# Mutational analysis of a nanobody modelled against acanthin-1

The target was the basic phospholipase A2 acanthin-1 from *Acanthophis antarcticus*.

Target sequence: DLFQFGGMIGCANKGARSWLSYVNYGCYCGWGGSGTPVDELDRCCQIHDNCYGEAEKKQCGPKMTSYSWKCANDVPVCNDSKSACKGFVCDCDAAAAKCFAKAPYNKNNIGIGSKTRCQ

Starting nanobody, numbered sequentially along the chain: QLQLVETGGGLVKPGGSLRLSCVVSGFGSNPSGMAWVRQAPGKELEWVSDINTLAGRIYYADSVKGRFTISTDNAKNTLYLQMSSLKPEDTAVYYCARPGEGPSWFLDYWGQGTQVTVSS

Predicted complex (target, then binder):
Amino acid sequence: DLFQFGGMIGCANKGARSWLSYVNYGCYCGWGGSGTPVDELDRCCQIHDNCYGEAEKKQCGPKMTSYSWKCANDVPVCNDSKSACKGFVCDCDAAAAKCFAKAPYNKNNIGIGSKTRCQ
Amino acid sequence: QLQLVETGGGLVKPGGSLRLSCVVSGFGSNPSGMAWVRQAPGKELEWVSDINTLAGRIYYADSVKGRFTISTDNAKNTLYLQMSSLKPEDTAVYYCARPGEGPSWFLDYWGQGTQVTVSS
């Protein structure tokens, strides 16, 4: 679920940045957005949004589907079968958390989602 | 219109207790997936606790584990945070929040917050 995704973000970035820093960033982070992603982090979020869209097509509720995962040496690891909703949603979140940890964070891109830039 | 309203904040001495309530009203008012988040003066938002009652999952931040208890009363559409052994560093505005049904993957609905002050 979304709360577990927050835990994965903290796992991947070694607690350096709360997942709350990502919930209103760029055109895609936190929002199911539009437009060209503004940077690498925003592209990570776009990919994650698309992954959640695929989960929804499978009738999986990605926001509240609870899965099994652990933080192994600062890497989020999914424990469920990949053919189940839990496994698919977990993989969406784990991939995004790893992507976020590698991408630069630019404070100028906070809160721009409703602006013309994202259209 | 889904609305979240926090109550129960106040001034309390170190070692004291408070119980915060978050009443949920509107469509989809069952508080099955909700969180408590706090913001101390001049600080970033801090995750406190969350609950997913459908999955039977509860989480506490290390800073509050053993002192705070999250719970729900589905009959009253209310989320609770029982706080005990309060410390000055627990001073903050406390918000309840939940995900929405829309395309976003963050907490769409937030209450107005309730102030908790822990002071000698």

All structures and binding outcomes described here were computed rather than measured.

## 1. Ala35Val/Ala55His/Gly100Glu/Phe106Tyr

With Ala35Val/Ala55His/Gly100Glu/Phe106Tyr, the nanobody ranked far below the reference, initially the starting design, in predicted binding. In the reference, Ala35 lay against target Phe3, Ala55 grazed target Ser66, the Gly100 backbone hydrogen-bonded to target Lys63, and Phe106 covered target Val23 and Gly30. Every replacement added bulk, so crowding was plausible, but the variant could not be placed reliably and was discarded.

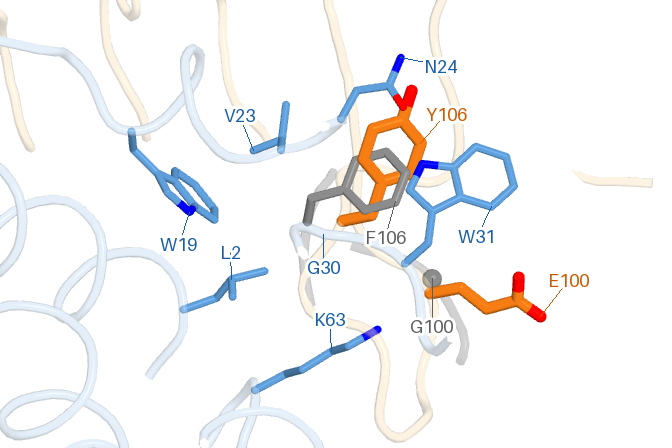
Phe106Tyr and Gly100Glu near target Val23, Gly30 and Lys63, with old side chains gray, new ones orange and target residues blue. Each close-up shows one of several predicted models, with close polar atoms joined by dashes; the text follows the consensus of the predictions, so the two can differ.

## 2. Arg57Gly/Leu107Trp

Predicted binding deteriorated sharply after Arg57Gly/Leu107Trp. Arg57 had formed a salt bridge with target Asp1 and rested against target Phe3 and Gln4, while Leu107 contacted target Phe3 and Trp19. Glycine removed the charged side chain, and tryptophan may have been too large beside the target's aromatic rings. No dependable complex emerged to test either explanation.

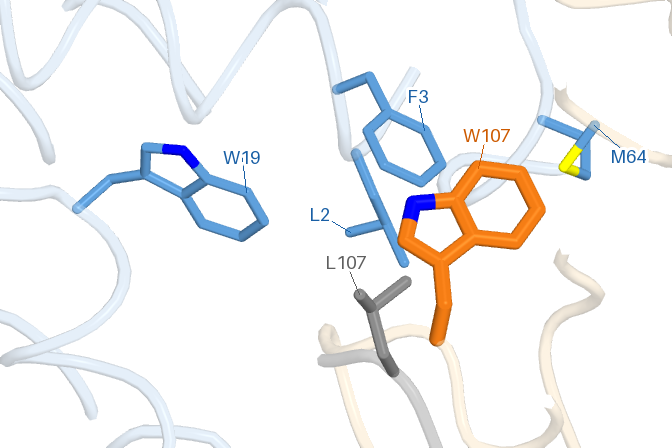
Leu107Trp beside target Leu2, Phe3 and Trp19.

## 3. Asp50Asn/Phe106Ser

Against the reference, Asp50Asn/Phe106Ser roughly tied on predicted binding and was not retained. Asn50 preserved the contact with target Phe3. Ser106 still met target Val23 and Gly30 and added hydrogen bonding to the Gly30 backbone, perhaps compensating for the missing ring. Elsewhere, Arg57 lost its salt bridge to target Asp1 and its contact with Gln4, and Pro99 left target Phe3.

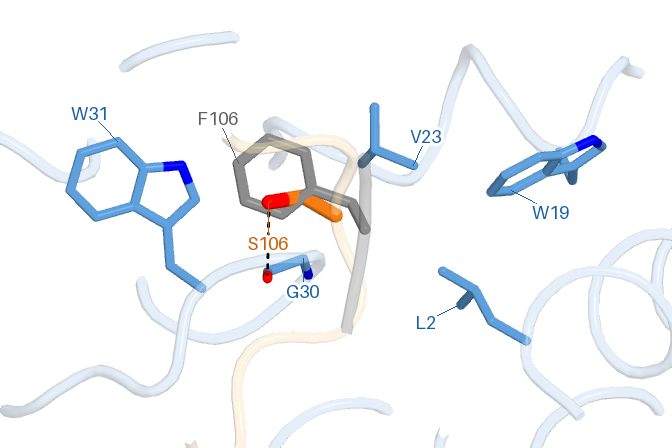
Phe106Ser beside target Val23, Gly30 and Trp31.

## 4. Gly33Ser/Gly102His/Pro103Gly/Phe106Tyr

The affinity predicted for Gly33Ser/Gly102His/Pro103Gly/Phe106Tyr marked a steep decline from the reference. Gly33 and Pro103 had only brushed the target, whereas the Gly102 backbone bonded to target Lys63 and Phe106 lay on target Val23 and Gly30. Changing glycine and proline alters backbone flexibility, so the binder's CDR3 loop may have been reshaped, although the model was too uncertain to show this.

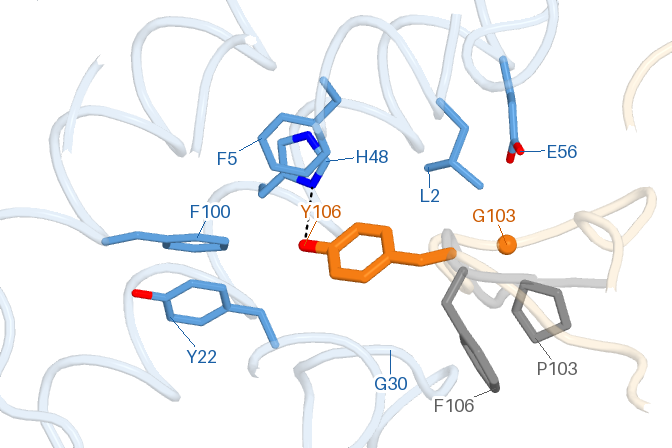
Phe106Tyr and Pro103Gly with target Phe5, Gly30, His48 and Glu56.

## 5. Glu101Trp/Pro103Asp/Ser104Thr/Trp105Met

The Glu101Trp/Pro103Asp/Ser104Thr/Trp105Met change severely hurt predicted binding. Trp105 had occupied a target pocket lined by Phe5, Tyr22, Cys29, Gly30, His48, Tyr52 and Phe100, hydrogen-bonding to target Asp49 and the Gly30 backbone. The other mutated residues had lain beside target Lys63. Losing the large ring while altering its neighbours may have dislodged the loop, and no credible binding geometry was found.

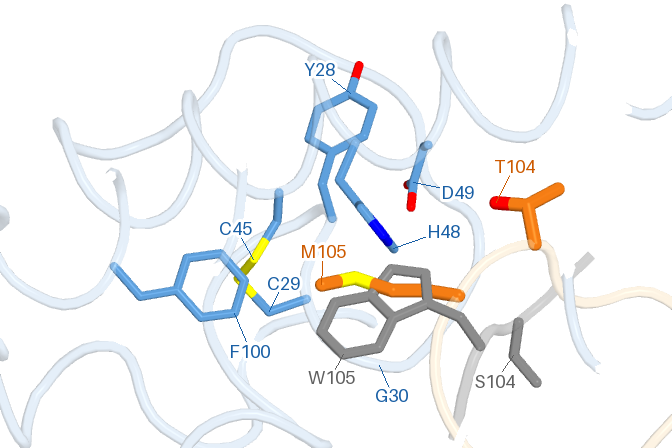
Trp105Met and Ser104Thr with target Gly30, His48, Asp49 and Phe100.

## 6. Gly100Asn/Ser104Ile

With Gly100Asn/Ser104Ile, the nanobody was predicted to rank well below the reference as a binder. Both original CDR3 residues had hydrogen-bonded to target Lys63 through their backbones. Such bonds depend on loop conformation, which replacing glycine or introducing a β-branched isoleucine could have disturbed. The variant's own contacts remained unresolved.

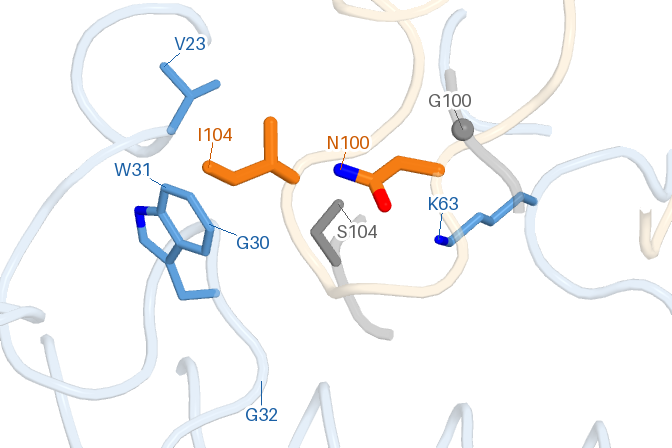
Ser104Ile and Gly100Asn near target Gly30, Trp31 and Lys63.

## 7. Asp50Thr/Ala55Phe/Pro99Gln/Leu107Ile

Modelled binding deteriorated greatly after Asp50Thr/Ala55Phe/Pro99Gln/Leu107Ile. Asp50, Pro99 and Leu107 had all surrounded target Phe3, with Pro99 also reaching target Leu2 and Leu107 target Trp19; Ala55 was peripheral. The variant had no trustworthy placement, possibly because several walls of this enclosure changed at once.

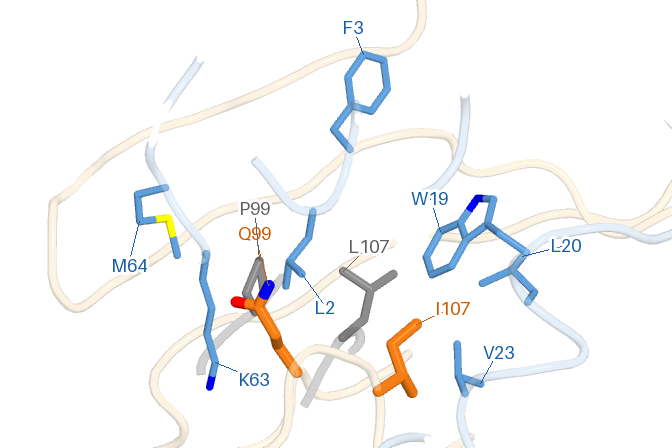
Pro99Gln and Leu107Ile near target Leu2, Phe3 and Trp19.

## 8. Gly28Asn/Gly33Tyr/Leu54Tyr/Trp105Phe

Against the reference, Gly28Asn/Gly33Tyr/Leu54Tyr/Trp105Phe came out about level in predicted binding and was not adopted. Tyr33 in CDR1 gained packing against target Asp1, Phe3 and Met64 and hydrogen-bonded to the target backbone at Leu2 and Lys63. Tyr54 reached target Met64, which Asn52 released, and Asn28 made no lasting contact.

Phe105 touched target Leu2, Cys29 and Gly30 but lost the pocket's aromatic residues and, lacking the indole NH, the bond to target Asp49. Gains in one region may have offset losses in the other.

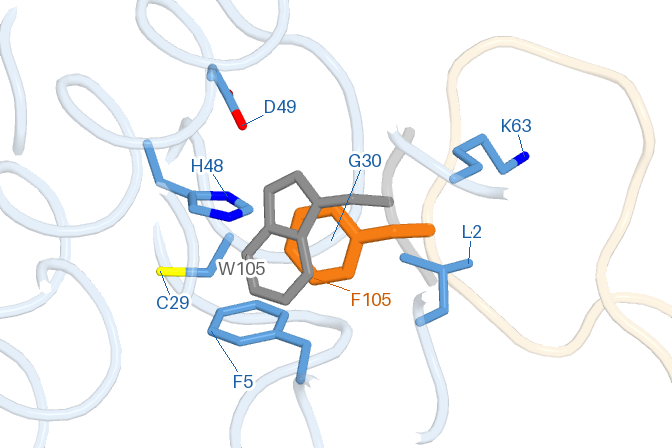
Trp105Phe with target Leu2, Cys29, Gly30 and Asp49.

## 9. Gly102Thr/Trp105Gln

The computed affinity of Gly102Thr/Trp105Gln showed a decline from the reference. Thr102 kept the backbone bond to target Lys63, but Gln105 left the pocket for target Trp31 and Lys63. Ser104 exchanged its bond to target Lys63 for contacts with target Gly32 and Asp49, and Pro103 reached target Glu56. These additions apparently failed to replace the lost hydrophobic packing.

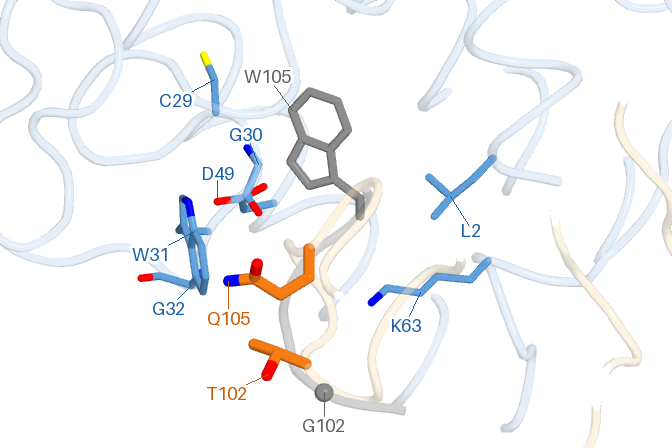
Trp105Gln and Gly102Thr near target Trp31, Asp49 and Lys63.

## 10. Gly33Phe/Arg57Ile/Pro103Leu/Asp108Gly

The Gly33Phe/Arg57Ile/Pro103Leu/Asp108Gly change was predicted to hurt binding substantially. Of these residues, only Arg57 had made more than glancing contact, and isoleucine could not reproduce its salt bridge to target Asp1. Variant 3 had lost that bridge without evident cost, however, so the old contacts did not fully explain the result, and new ones could not be assigned.

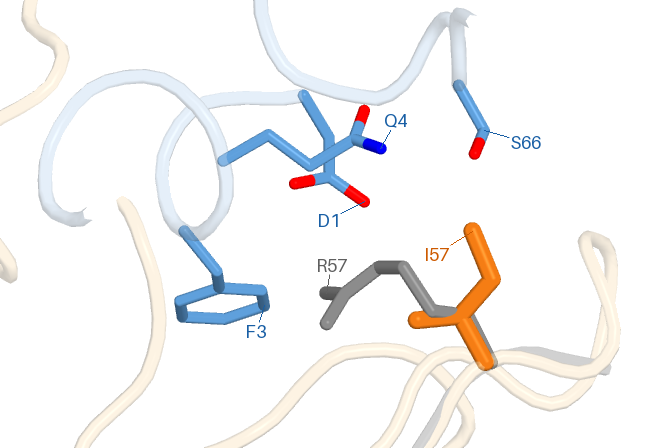
Arg57Ile, overlaid on the reference pose, near target Asp1, Phe3 and Gln4.

## 11. Asp50Met/Phe106Trp

With Asp50Met/Phe106Trp, the nanobody ranked alongside the reference in predicted binding, and the reference was kept. Trp106 extended beyond target Val23 and Gly30 to Trp19, Leu20 and Trp31, and its backbone bonded to target Lys63. Met50 shifted from target Phe3 to Met64, Ala35 also left target Phe3, and Tyr59 hydrogen-bonded to target Asp1 as the Arg57 salt bridge disappeared. The interface thus appeared rearranged without net benefit.

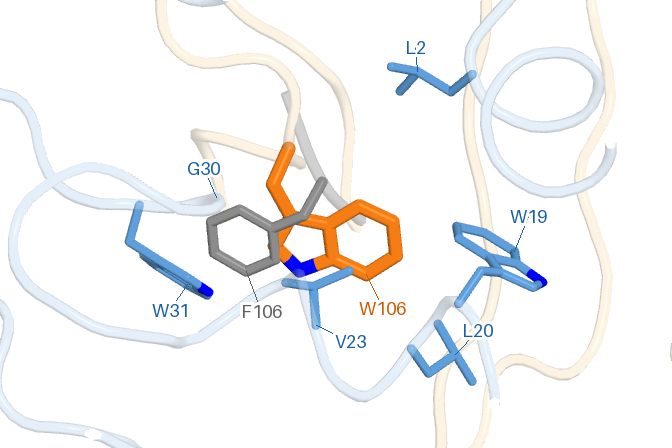
Phe106Trp among target Trp19, Leu20, Val23 and Trp31.

## 12. Met34Ile/Ile51Asp/Pro103Gln/Phe106Asn

Expected binding deteriorated markedly after Met34Ile/Ile51Asp/Pro103Gln/Phe106Asn. Only Phe106 had packed appreciably, against target Val23 and Gly30, and variant 3 had tolerated a polar residue there. A charge at position 51, which usually faces the nanobody core, offered another explanation, but without a reliable complex this remained conjecture.

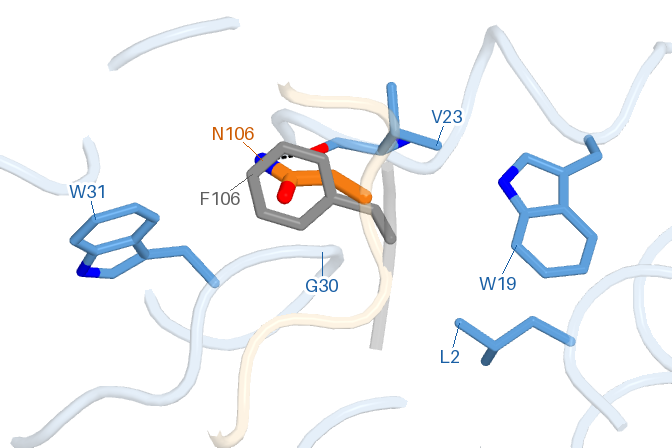
Phe106Asn beside target Trp19, Val23 and Gly30.

## 13. Trp105Phe/Leu107Met

Against the reference, Trp105Phe/Leu107Met was a predicted tie on binding and was not carried forward. Phe105 stayed in the pocket, against target Phe5, Cys29, Gly30, Cys45, His48 and Phe100, though without the hydrogen bonds of tryptophan. Met107 preserved the contacts with target Phe3 and Trp19, while Pro99 lost target Phe3. Filling the pocket therefore seemed more important than bonding to target Asp49.

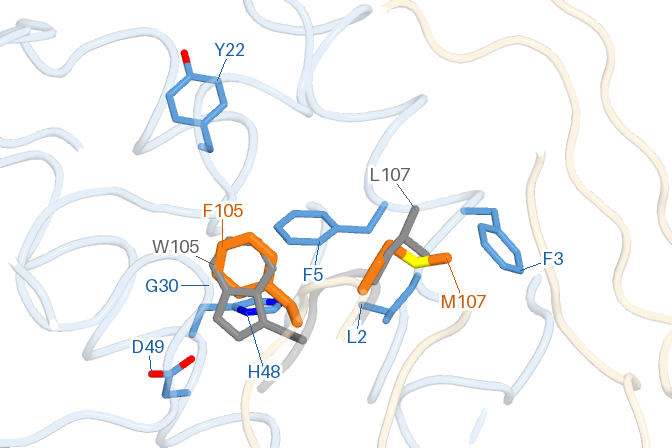
Trp105Phe and Leu107Met with target Phe3, Phe5, His48 and Asp49.

## 14. Gly28Asn/Gly33Leu

The predicted affinity of Gly28Asn/Gly33Leu was an improvement, and this variant became the reference. Where Gly33 had scarcely reached the target, Leu33 packed against target Asp1, Phe3 and Met64. Trp105 gained target Leu2, while Asn52, Pro99 and Leu107 lost packing with target Met64, Phe3 and Trp19, respectively. Because Asn28 made no persistent contact, leucine filling a largely nonpolar gap was the likelier cause, although neither mutation was tested alone.

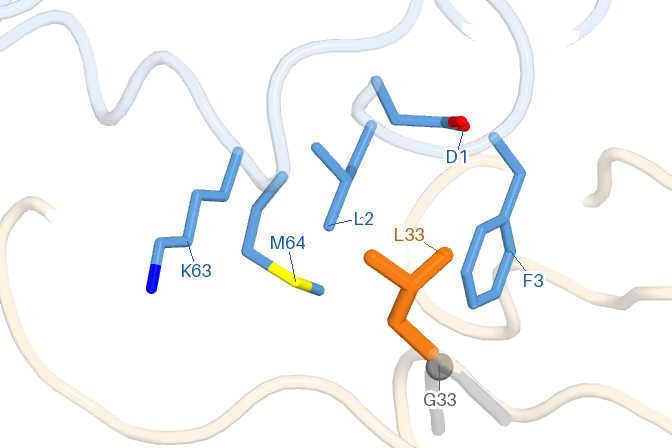
Gly33Leu beside target Asp1, Phe3 and Met64.

## 15. Leu33Asp/Asp50Glu

The Leu33Asp/Asp50Glu change badly hurt modelled binding relative to the new reference. Aspartate put a carboxylate where leucine had met target Asp1, Phe3 and Met64, and glutamate lengthened an acidic side chain already against target Phe3. Charge burial and repulsion were plausible penalties, but no convincing arrangement of the complex was obtained.

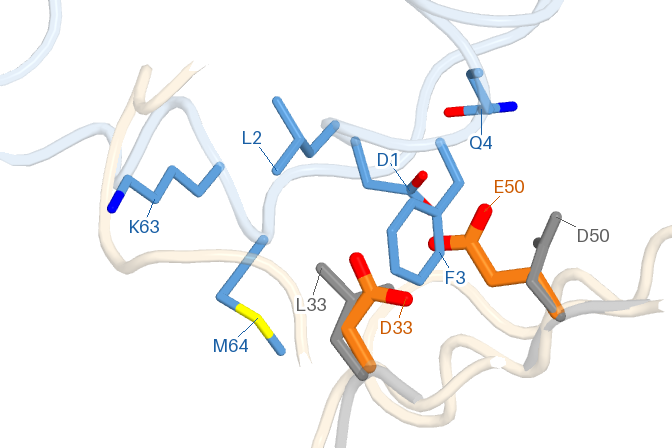
Leu33Asp and Asp50Glu, overlaid on the reference pose, near target Asp1, Phe3 and Met64.

## 16. Leu54Gly/Pro103Tyr/Ser104Met/Trp105Val

With Leu54Gly/Pro103Tyr/Ser104Met/Trp105Val, the nanobody ranked above the reference in predicted binding and replaced it. Ser104 had hydrogen-bonded to target Gly30 and Lys63. Met104 instead entered the pocket formerly held by Trp105, contacting target Phe5, Cys29, Gly30, Cys45 and Phe100 and taking over the backbone-to-backbone bond with Gly30. Val105 settled against target Gly30 and Trp31.

Tyr103, replacing a barely engaged proline, lay along target Asp49, Tyr52, Gly53 and Glu56 and hydrogen-bonded to the last. Pro99, Glu101 and Phe106 gained contacts with target Phe3, Lys63 and Leu2, respectively, while Trp47 left target Leu20 and Gly54 had no stable partner. The CDR3 mutations probably cooperated, refilling the pocket while extending along the adjacent helix.

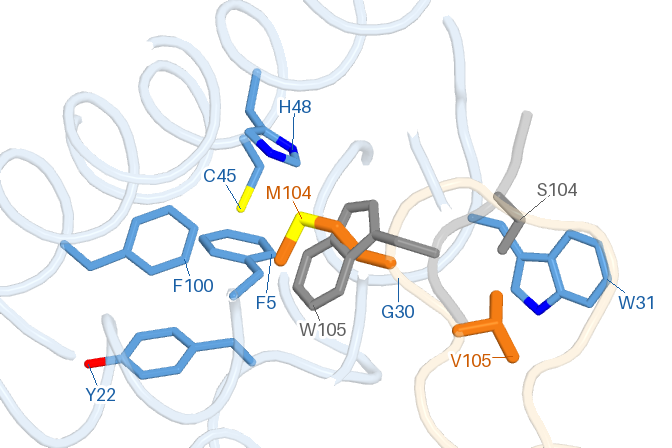
Trp105Val and Ser104Met with target Phe5, Gly30, Trp31, Cys45 and Phe100.

## 17. Ser29Leu/Ser32Ala

Predicted binding improved after Ser29Leu/Ser32Ala, and both CDR1 mutations entered the reference. Position 29 had no consistent target contact before or after, and position 32 continued merely to graze target Met64. Elsewhere, Tyr103 gained a backbone bond to target Gly30 and Phe106 reached target Ile9. Local contacts did not explain the gain, which may have been indirect.

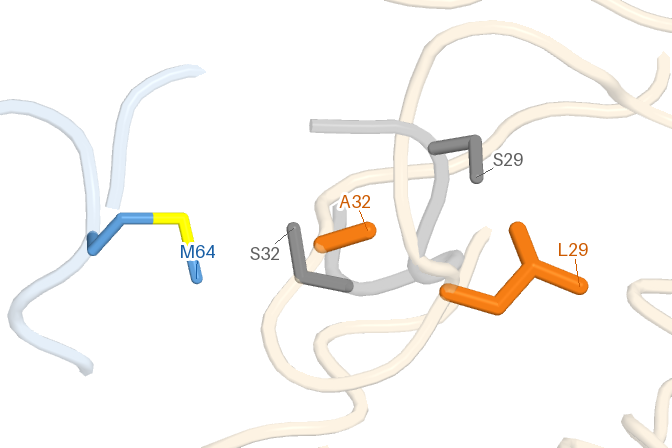
Ser32Ala and Ser29Leu shown with target Met64.

## 18. Leu33Phe/Arg57Lys/Tyr103Lys/Val105Phe

Against the reference, Leu33Phe/Arg57Lys/Tyr103Lys/Val105Phe lost heavily on predicted binding. Phenylalanines may have crowded the sites of Leu33, beside target Phe3 and Met64, and Val105, beside target Gly30 and Trp31. Lysine kept the charge of Arg57 near target Asp1, but at 103 it removed the ring that had lain against target Tyr52. The variant's orientation was too uncertain to distinguish these effects.

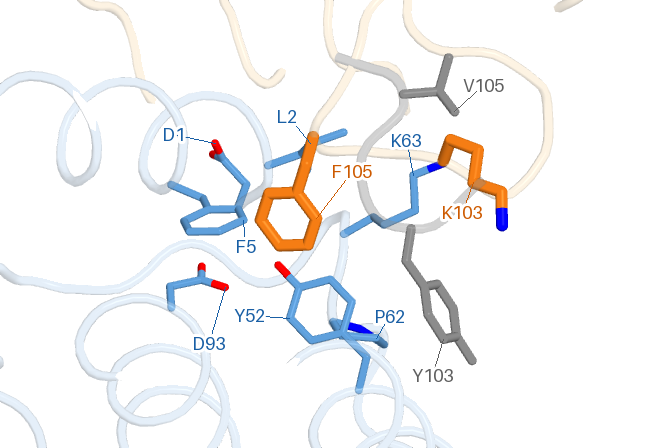
Tyr103Lys and Val105Phe, overlaid on the reference pose, with target Leu2, Phe5, Tyr52 and Lys63.

## The resulting design and the preferences of the target

The best design was variant 17, which carried Gly28Asn/Ser29Leu/Ser32Ala/Gly33Leu/Leu54Gly/Pro103Tyr/Ser104Met/Trp105Val. It ranked far above the start in predicted binding, and its interface was modelled with confidence.

Final sequence: QLQLVETGGGLVKPGGSLRLSCVVSGFNLNPALMAWVRQAPGKELEWVSDINTGAGRIYYADSVKGRFTISTDNAKNTLYLQMSSLKPEDTAVYYCARPGEGYMVFLDYWGQGTQVTVSS

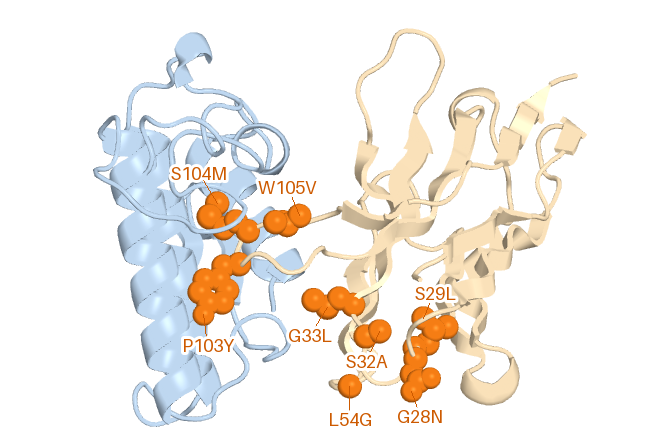
The final complex, with the target pale blue, the binder pale orange and side chains that differ from the start as orange spheres.

The predictions favored a hydrophobic side chain in the target pocket around Phe5 and Phe100. Tryptophan or phenylalanine at binder position 105 could supply it, but the better arrangement used Met104 flanked by Tyr103 and Val105, with the tyrosine reaching target Tyr52 and Glu56. Backbone hydrogen bonds to target Gly30 and Lys63 held this loop, and Phe106 covered nearby nonpolar surface, although serine and tryptophan had been tolerated there in the starting loop.

Around target Phe3, the models favored a mostly nonpolar enclosure of Leu33, Ala35, Trp47, Pro99 and Leu107, bordered by Asp50. Asn52 and Arg57 provided polar partners for target Asp1, though the salt bridge appeared dispensable.

The predictions disfavored leaving the pocket without a hydrophobic occupant, adding acidic character beside target Phe3, and rebuilding much of its enclosure at once. Variants replacing Arg57, Gly100 or Gly102 also consistently fared worse. Because mutations always came in groups, these cautions applied more firmly to the combinations than to any single residue.